A helical protein surface offers a binder no deep pocket to fill. The binder must lay its own helices across it, covering exposed nonpolar groups while giving the neighboring polar and charged side chains acceptable partners. Here that surface belongs to a bacterial rubrerythrin diiron-binding domain-containing protein, and the binder is a 93-residue miniprotein. Every structure and outcome described is a computational prediction, and none comes from an assay.

The target sequence is: MKEDEPGILELLIRHELAIKQLYERYGVAFTEHKDFWQRLAEDEQRHADVLGTLRPEPSINRTLLQESQIKPQAIKLSIGYVESQAERAQKGNINLLQALSIAKDLESALLEKQFSKLSNVASKEMRAILMDLAIETERHRNAVVEMLNAQKQ

The starting binder is: QRDDSIKRARIRRKLEELQRRIEDLLRRFEREGDDENTEEARFMLALFRYIFAALESGDDSDLDQIEEQLDDLEEWFDAFVEEDEEAKRRRRR

Folding the sequences together gives this model.
Amino acid sequence: MKEDEPGILELLIRHELAIKQLYERYGVAFTEHKDFWQRLAEDEQRHADVLGTLRPEPSINRTLLQESQIKPQAIKLSIGYVESQAERAQKGNINLLQALSIAKDLESALLEKQFSKLSNVASKEMRAILMDLAIETERHRNAVVEMLNAQKQ
Amino acid sequence: QRDDSIKRARIRRKLEELQRRIEDLLRRFEREGDDENTEEARFMLALFRYIFAALESGDDSDLDQIEEQLDDLEEWFDAFVEEDEEAKRRRRR
């Protein structure tokens, strides 16, 4: 790992903000479902803000790296992928089924779900925050899957 | 340029080899009924396709970035394999 790379917490925050942008672009592209996508985008901003409250924790990056199976390389790749999909959506090169499938993959990604598997993380407050993020990710996944199934009918 | 053509070909060969490795591991996880690792391997294939499409675009100015992304995917995959092998060794004890 390069010494000048951002820590895993900053990568997680960047990931949330990238997904927010993607969902904002989907809201513009799929106006019949604008409120659905906008609600998800607002949640991703809130997730980024809540993660930001963990910055003062002195061992946060070491804790996340050691106590989770989240790999920084996976986060970096996912950020690039999400940014590429946001550009695709801006150019109009995507349909609704494709967008929902991508959102399902992102909300099913083990990155955020790993927070629920952290056992004795540094503080009770940190664990509560990370657990809430995991719960929210599961809600997003279920909402996306429901929408996806409705479109296939 | 000719140097970019050689670099592109090298990156493509590395991506195709990595694809085979990921697909082989995915088939094994599917046979084992290991749903969690199956989903992770499937996401790796989605990211492979993203990198491969960027390579196929023909824009040589992106080759350094594409090679970095390939290296990141390889590192993730190698760590994933090592963790699976360690987990299997622990179960055999």

The binder's second helix presents F43, L47 and Y50 to a patch that includes target L77, Y81 and A109. Its third helix runs past target K71, Q73 and K76. Each variant is built on, and compared with, the best design so far, called the incumbent. Substitutions always refer to the binder.

The first variant, D72H, replaces a third-helix aspartate that rests against target Q73 and L77 and forms a salt bridge with K76. It comes out far behind in the prediction. Histidine touches K76 and L77, but a mostly neutral ring cannot maintain the ion pair, which may explain part of the loss.

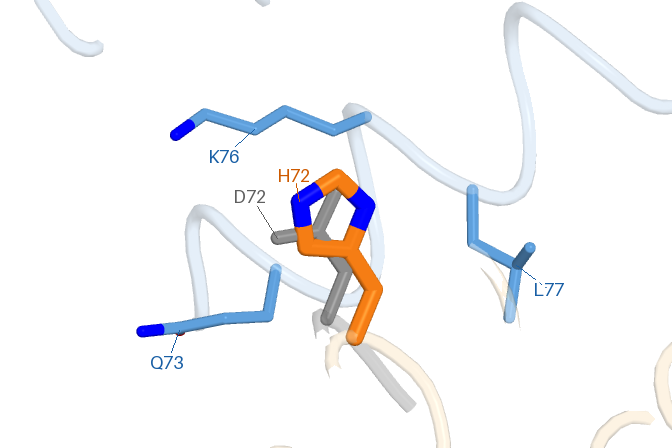
D72H beside target Q73, K76 and L77, with the old side chain gray, the new one orange and target residues blue. Throughout, dashed lines are the polar contacts of just the one model drawn; a bond that most other predictions lack is treated as absent in the text.

D72E keeps the charge that pairs with target K76 and lengthens the side chain by one methylene. By the score it is far inferior. Glutamate touches only Q73, and binder F43 loses contact with target S78. Charge alone is evidently insufficient, and the short reach of aspartate seems to matter.

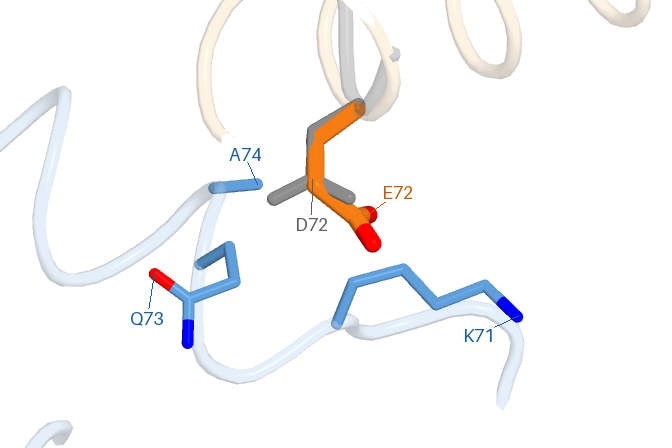
D72E with target K71, Q73 and A74, the old binder laid onto the new pose.

Y50L/W76M exchanges an aromatic residue on each contacting helix. Binder Y50 lies against target G80, Y81 and S84 and hydrogen bonds to the G80 backbone, while binder W76 touches target A74. The variant falls far behind in the prediction, with no reliable binding geometry. Both replacements offer less surface and leucine has no hydroxyl, but their effects cannot be separated.

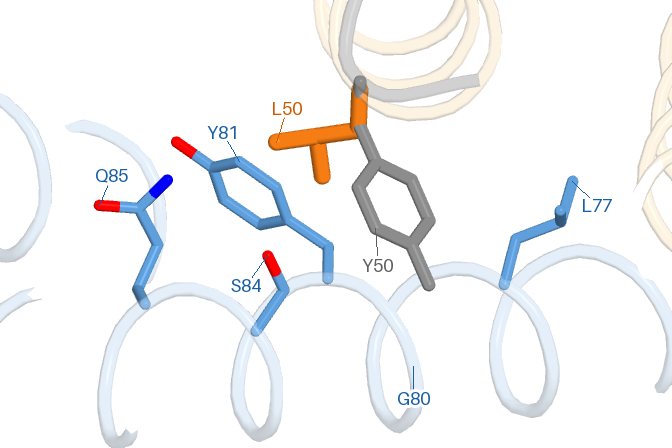
Y50L near target G80, Y81 and S84, the variant laid onto the earlier design's pose.

E75Q turns a third-helix glutamate, hydrogen bonded to target Q73, into its amide. This variant comes out ahead in the prediction and becomes the incumbent. Glutamine keeps the bond and also packs against Q73, while binder F43 gains contact with target L110 and binder A79 with target K71. A neutral partner probably suits Q73 because it costs less to withdraw from water than a carboxylate.

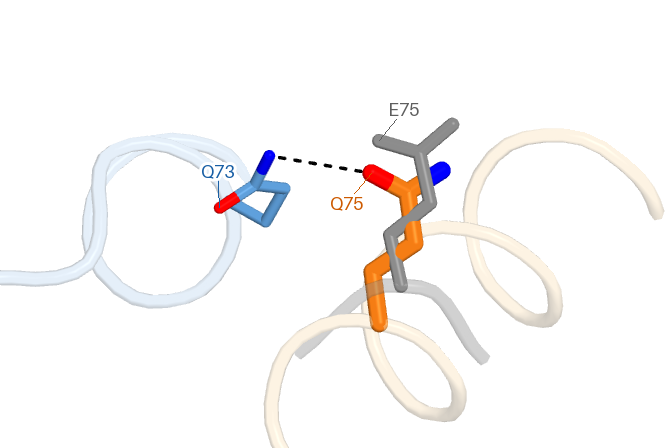
E75Q beside target Q73.

In E40T, a second-helix glutamate that now only grazes target K113 gives way to threonine. The result is inferior by the score. Threonine finds no lasting partner, and although binder E39 gains contact with target S108, binder D72 loses its salt bridge and W76 its contact with target L77. Removing an acid near a lysine may contribute, as may threonine's poor helix propensity.

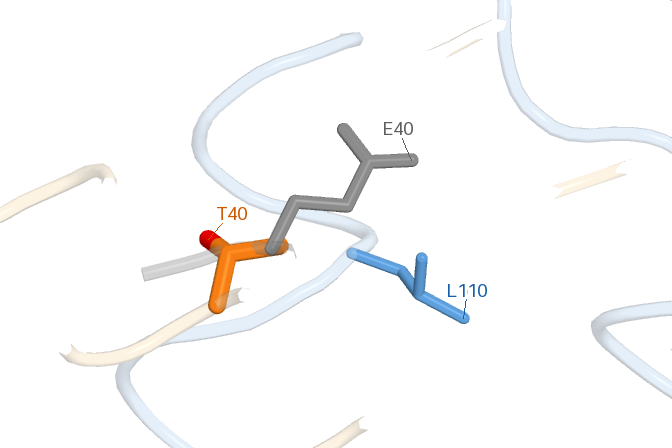
E40T near target L110.

A53E/E68Q adds a charge to the second helix and removes one from the third, at positions with no persistent target contact. The pair comes out behind in the prediction. Neither new residue engages the target, and the bridge from binder D72 to target K76 disappears. The effect appears indirect and cannot be assigned to either substitution.

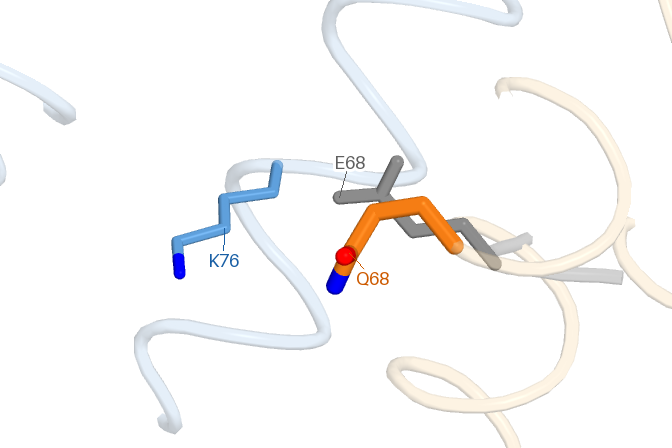
E68Q near target K76.

F43Y/E83L alters both the center and the edge of the interface. In the incumbent, F43 nestles among target S78, Y81, D105, L106, A109 and L110, while E83 touches target Q69 and pairs with K71. The variant is far inferior by the score. Tyrosine hydrogen bonds to S78 but leaves L110, and leucine keeps only the Q69 contact. Binder D72 also loses its bridge. The missing ion pairs are plausible causes, though neither substitution is tested alone.

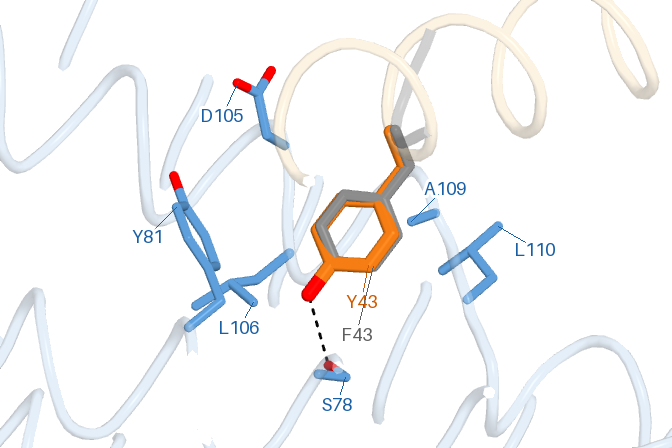
F43Y among target S78, Y81, D105, L106, A109 and L110.

I51Y enlarges a second-helix residue that just brushes target L77. The prediction puts it far behind and yields no trustworthy arrangement of the complex. The ring may be too large for this space, although there are no dependable contacts to confirm that.

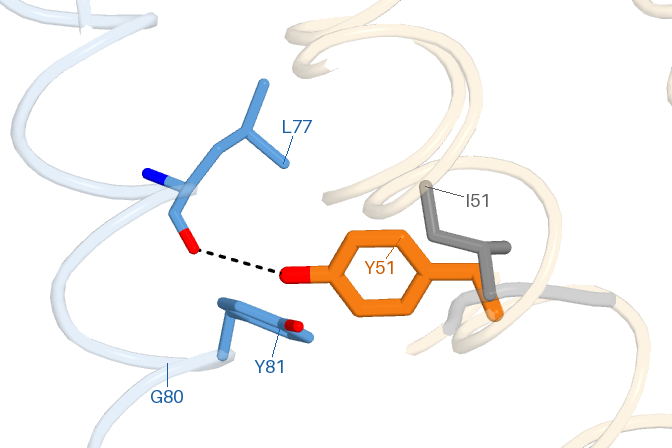
I51Y near target L77, G80 and Y81.

E36D/E83R shortens a second-helix acid lying against target K113 and reverses the charge that pairs with target K71. It proves far inferior by the score. D36 gains a backbone hydrogen bond to K113 and a salt bridge with K117. R83 bonds to the backbone of target Q69 but forfeits the K71 pairing. Placing a cation near that lysine could outweigh the added polar contacts.

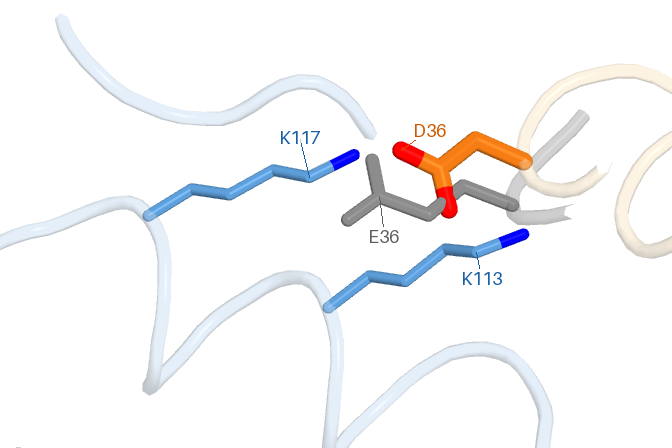
E36D beside target K113 and K117.

Y50L/W76F again removes the tyrosine bonded to target G80, this time keeping a ring at position 76, where the incumbent's tryptophan touches target K71, A74, L77 and L110. It comes out far behind in the prediction, and no convincing complex emerges. Phenylalanine does not rescue a design carrying L50, though the loss of tryptophan could be damaging in itself.

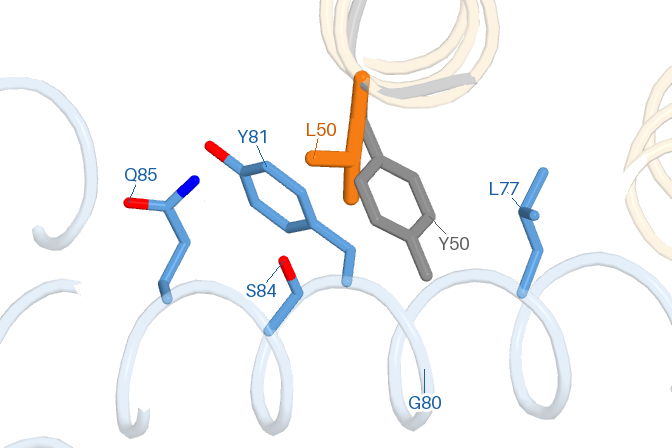
Y50L near target G80, Y81 and S84, with this variant laid onto the earlier design's pose.

N37Q lengthens a second-helix amide that makes only glancing contact with target K113. By the score the variant is inferior. Glutamine holds no stable contact, and binder F43 parts from target L110. A small shift in the helix might be responsible, but the contacts leave the cause open.

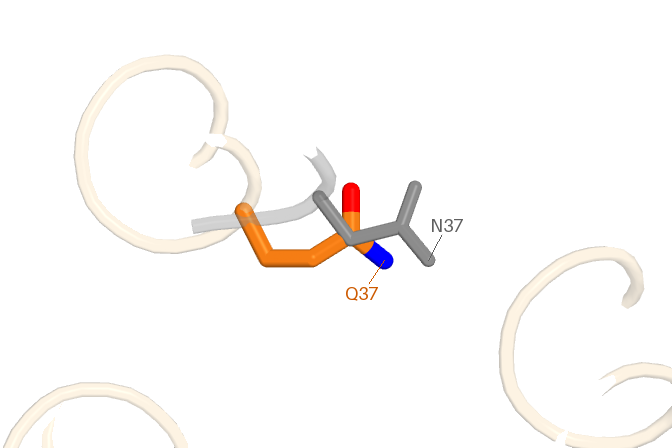
N37Q, with no target residue close enough to be drawn.

L73M/E83Y changes a third-helix leucine packed against target L77, together with the glutamate that pairs with target K71. The combination lands far behind in the prediction. Methionine still touches L77, and tyrosine hydrogen bonds to target Q69 without replacing the salt bridge. All three variants lacking E83 have fared badly, which suggests a role for its charge, although each carries a second substitution.

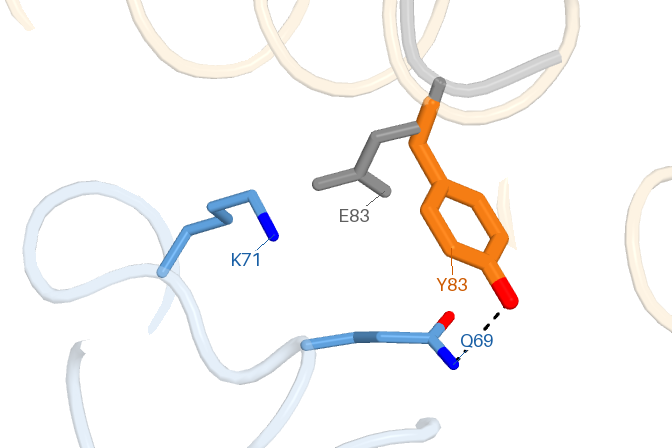
E83Y beside target Q69 and K71.

E74A trims a third-helix glutamate that has no regular partner on the target. It is far inferior by the score. Alanine makes no contact either, but the interface rearranges. Binder Y50 loses its hydrogen bond, D72 its salt bridge and L73 its packing, while R42 approaches the like charge of target K104. New contacts from binder E39 and E40 apparently do not compensate. Why this position has such reach is unclear.

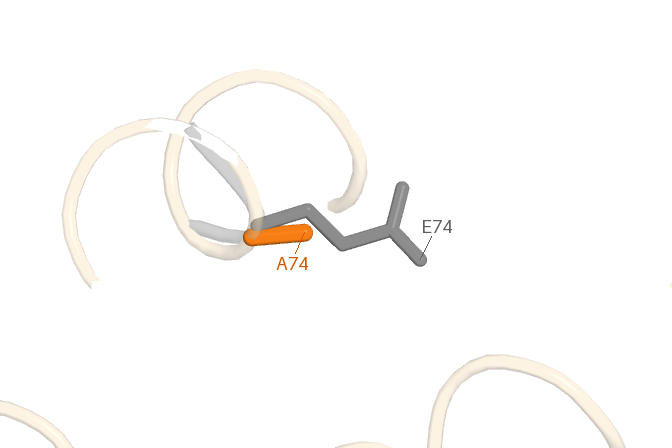
E74A, the old binder laid onto the new pose, with no target residue near enough to draw.

E36V puts a small nonpolar group in place of the glutamate resting on target K113. It finishes about level with the incumbent in the prediction and is not retained. Valine also rests on K113, so in this design the contact seems not to need a charge.

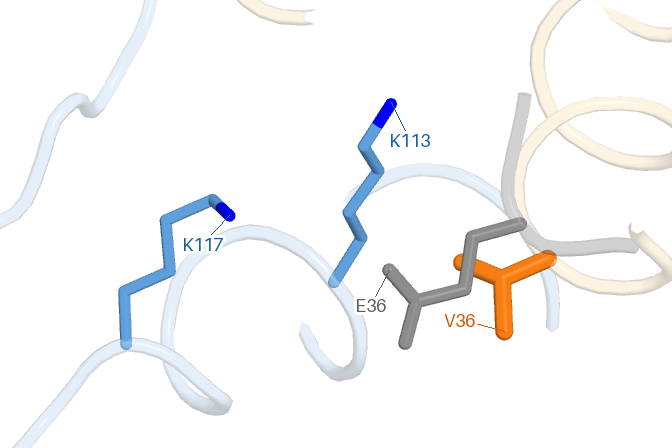
E36V beside target K113 and K117.

N37Y brings an aromatic ring to the position where asparagine skims target K113. The score rates it far inferior. Tyrosine establishes no lasting contact, and the interface offers no clear explanation. Both larger residues tried here do worse than asparagine, hinting at a preference for a compact side chain.

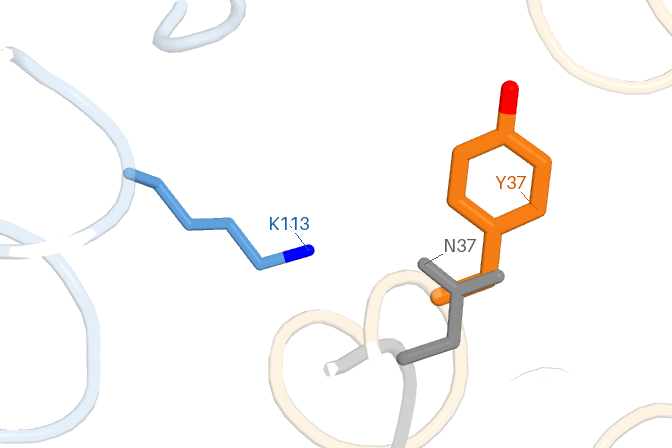
N37Y near target K113.

F43L swaps the ring seated between target Y81, L106, A109 and their neighbors for a smaller aliphatic group. The variant comes out far behind in the prediction and cannot be placed on the target with confidence. Leucine is still hydrophobic, so the broad, flat shape of the ring is probably what this site requires.

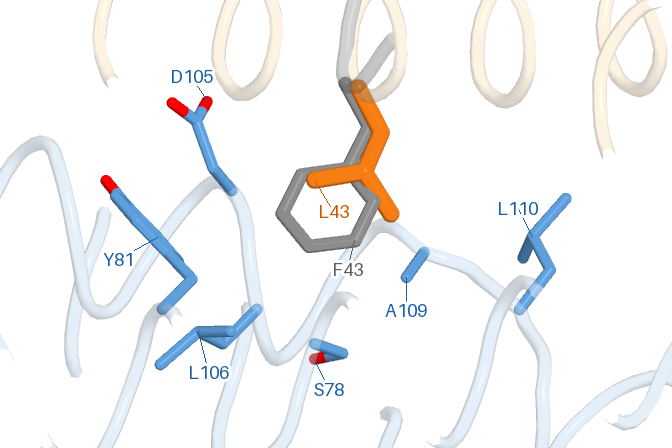
F43L among target S78, Y81, D105, L106, A109 and L110.

F43Y/A46R adds a hydroxyl to that same ring and, one helical turn away, extends an alanine that scarcely reaches target Y81 and D105. This variant is superior by the score and becomes the incumbent. Y43 hydrogen bonds to target S78. R46 lies along target Y81 and I102, hydrogen bonds to S101 and forms a salt bridge with D105. Arginine appears well suited to cross nonpolar surface and end at an acid. Tyrosine has now appeared in both a losing and a winning pair, so its own contribution is unresolved.

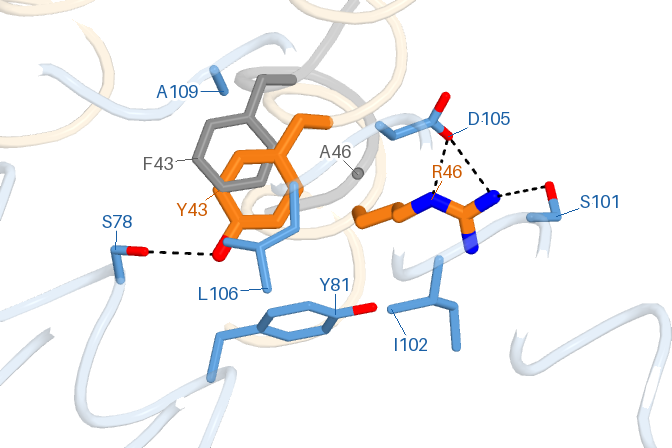
F43Y and A46R with target S78, Y81, S101, I102 and D105.

E39G removes a second-helix side chain that, in the new incumbent, touches target K104, hydrogen bonds to S108 and pairs with R141. It comes out ahead in the prediction and is kept. Glycine only grazes target D105 and S108, and binder R46 loses its bond to S101. However, binder D35 now forms salt bridges with target K104 and R141, and binder E40 with K113. Glycine usually destabilizes a helix, but the space it frees may let these neighboring acids reach their partners.

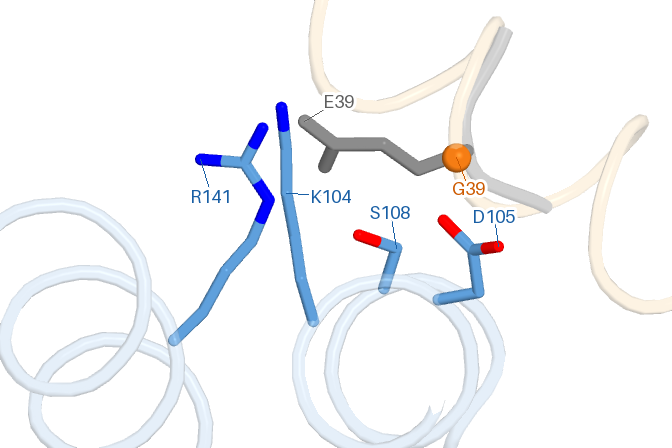
E39G near target K104, D105, S108 and R141.

The best design overall carries E39G/F43Y/A46R/E75Q. It comes out far ahead of the starting binder in the prediction, and its modelled interface is confident.

Its sequence is: QRDDSIKRARIRRKLEELQRRIEDLLRRFEREGDDENTGEARYMLRLFRYIFAALESGDDSDLDQIEEQLDDLEQWFDAFVEEDEEAKRRRRR

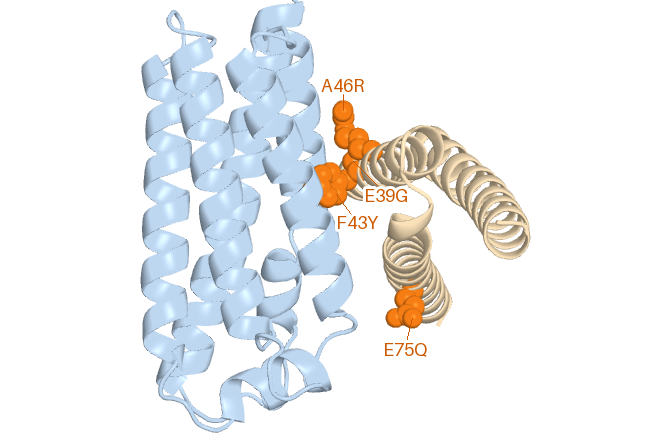
The final complex, with the target pale blue, the binder pale orange and side chains that differ from the start as orange spheres.

The predictions favor a binder with an aromatic center. Position 43 needs a ring against target Y81, L106 and A109, and tyrosine there can also bond to S78. Binder L47 and I51 cover target L77, Y50 reaches the G80 backbone, and W76 touches A74 and A109. Y50 and W76 are best kept, although they were only replaced together. Alongside Y43, arginine is favored at position 46 to span target Y81 and I102 and pair with D105.

At the rim, the modelled interface uses acids against the target's cations: binder D35 with K104 and R141, and E36 and E40 with K113, though the charge at 36 was dispensable in an earlier design. Glycine is preferred to glutamate at 39, and glutamine to glutamate at 75. Binder D72 and E83 are worth retaining, with the caution that their partners shift: in the final model D72 only touches target Q73, and E83 pairs with K117. The predictions argue against leucine at 43, added bulk at 37 or 51, and threonine at 40. They also warn against assuming that a residue without target contacts, such as binder E74, is free to change.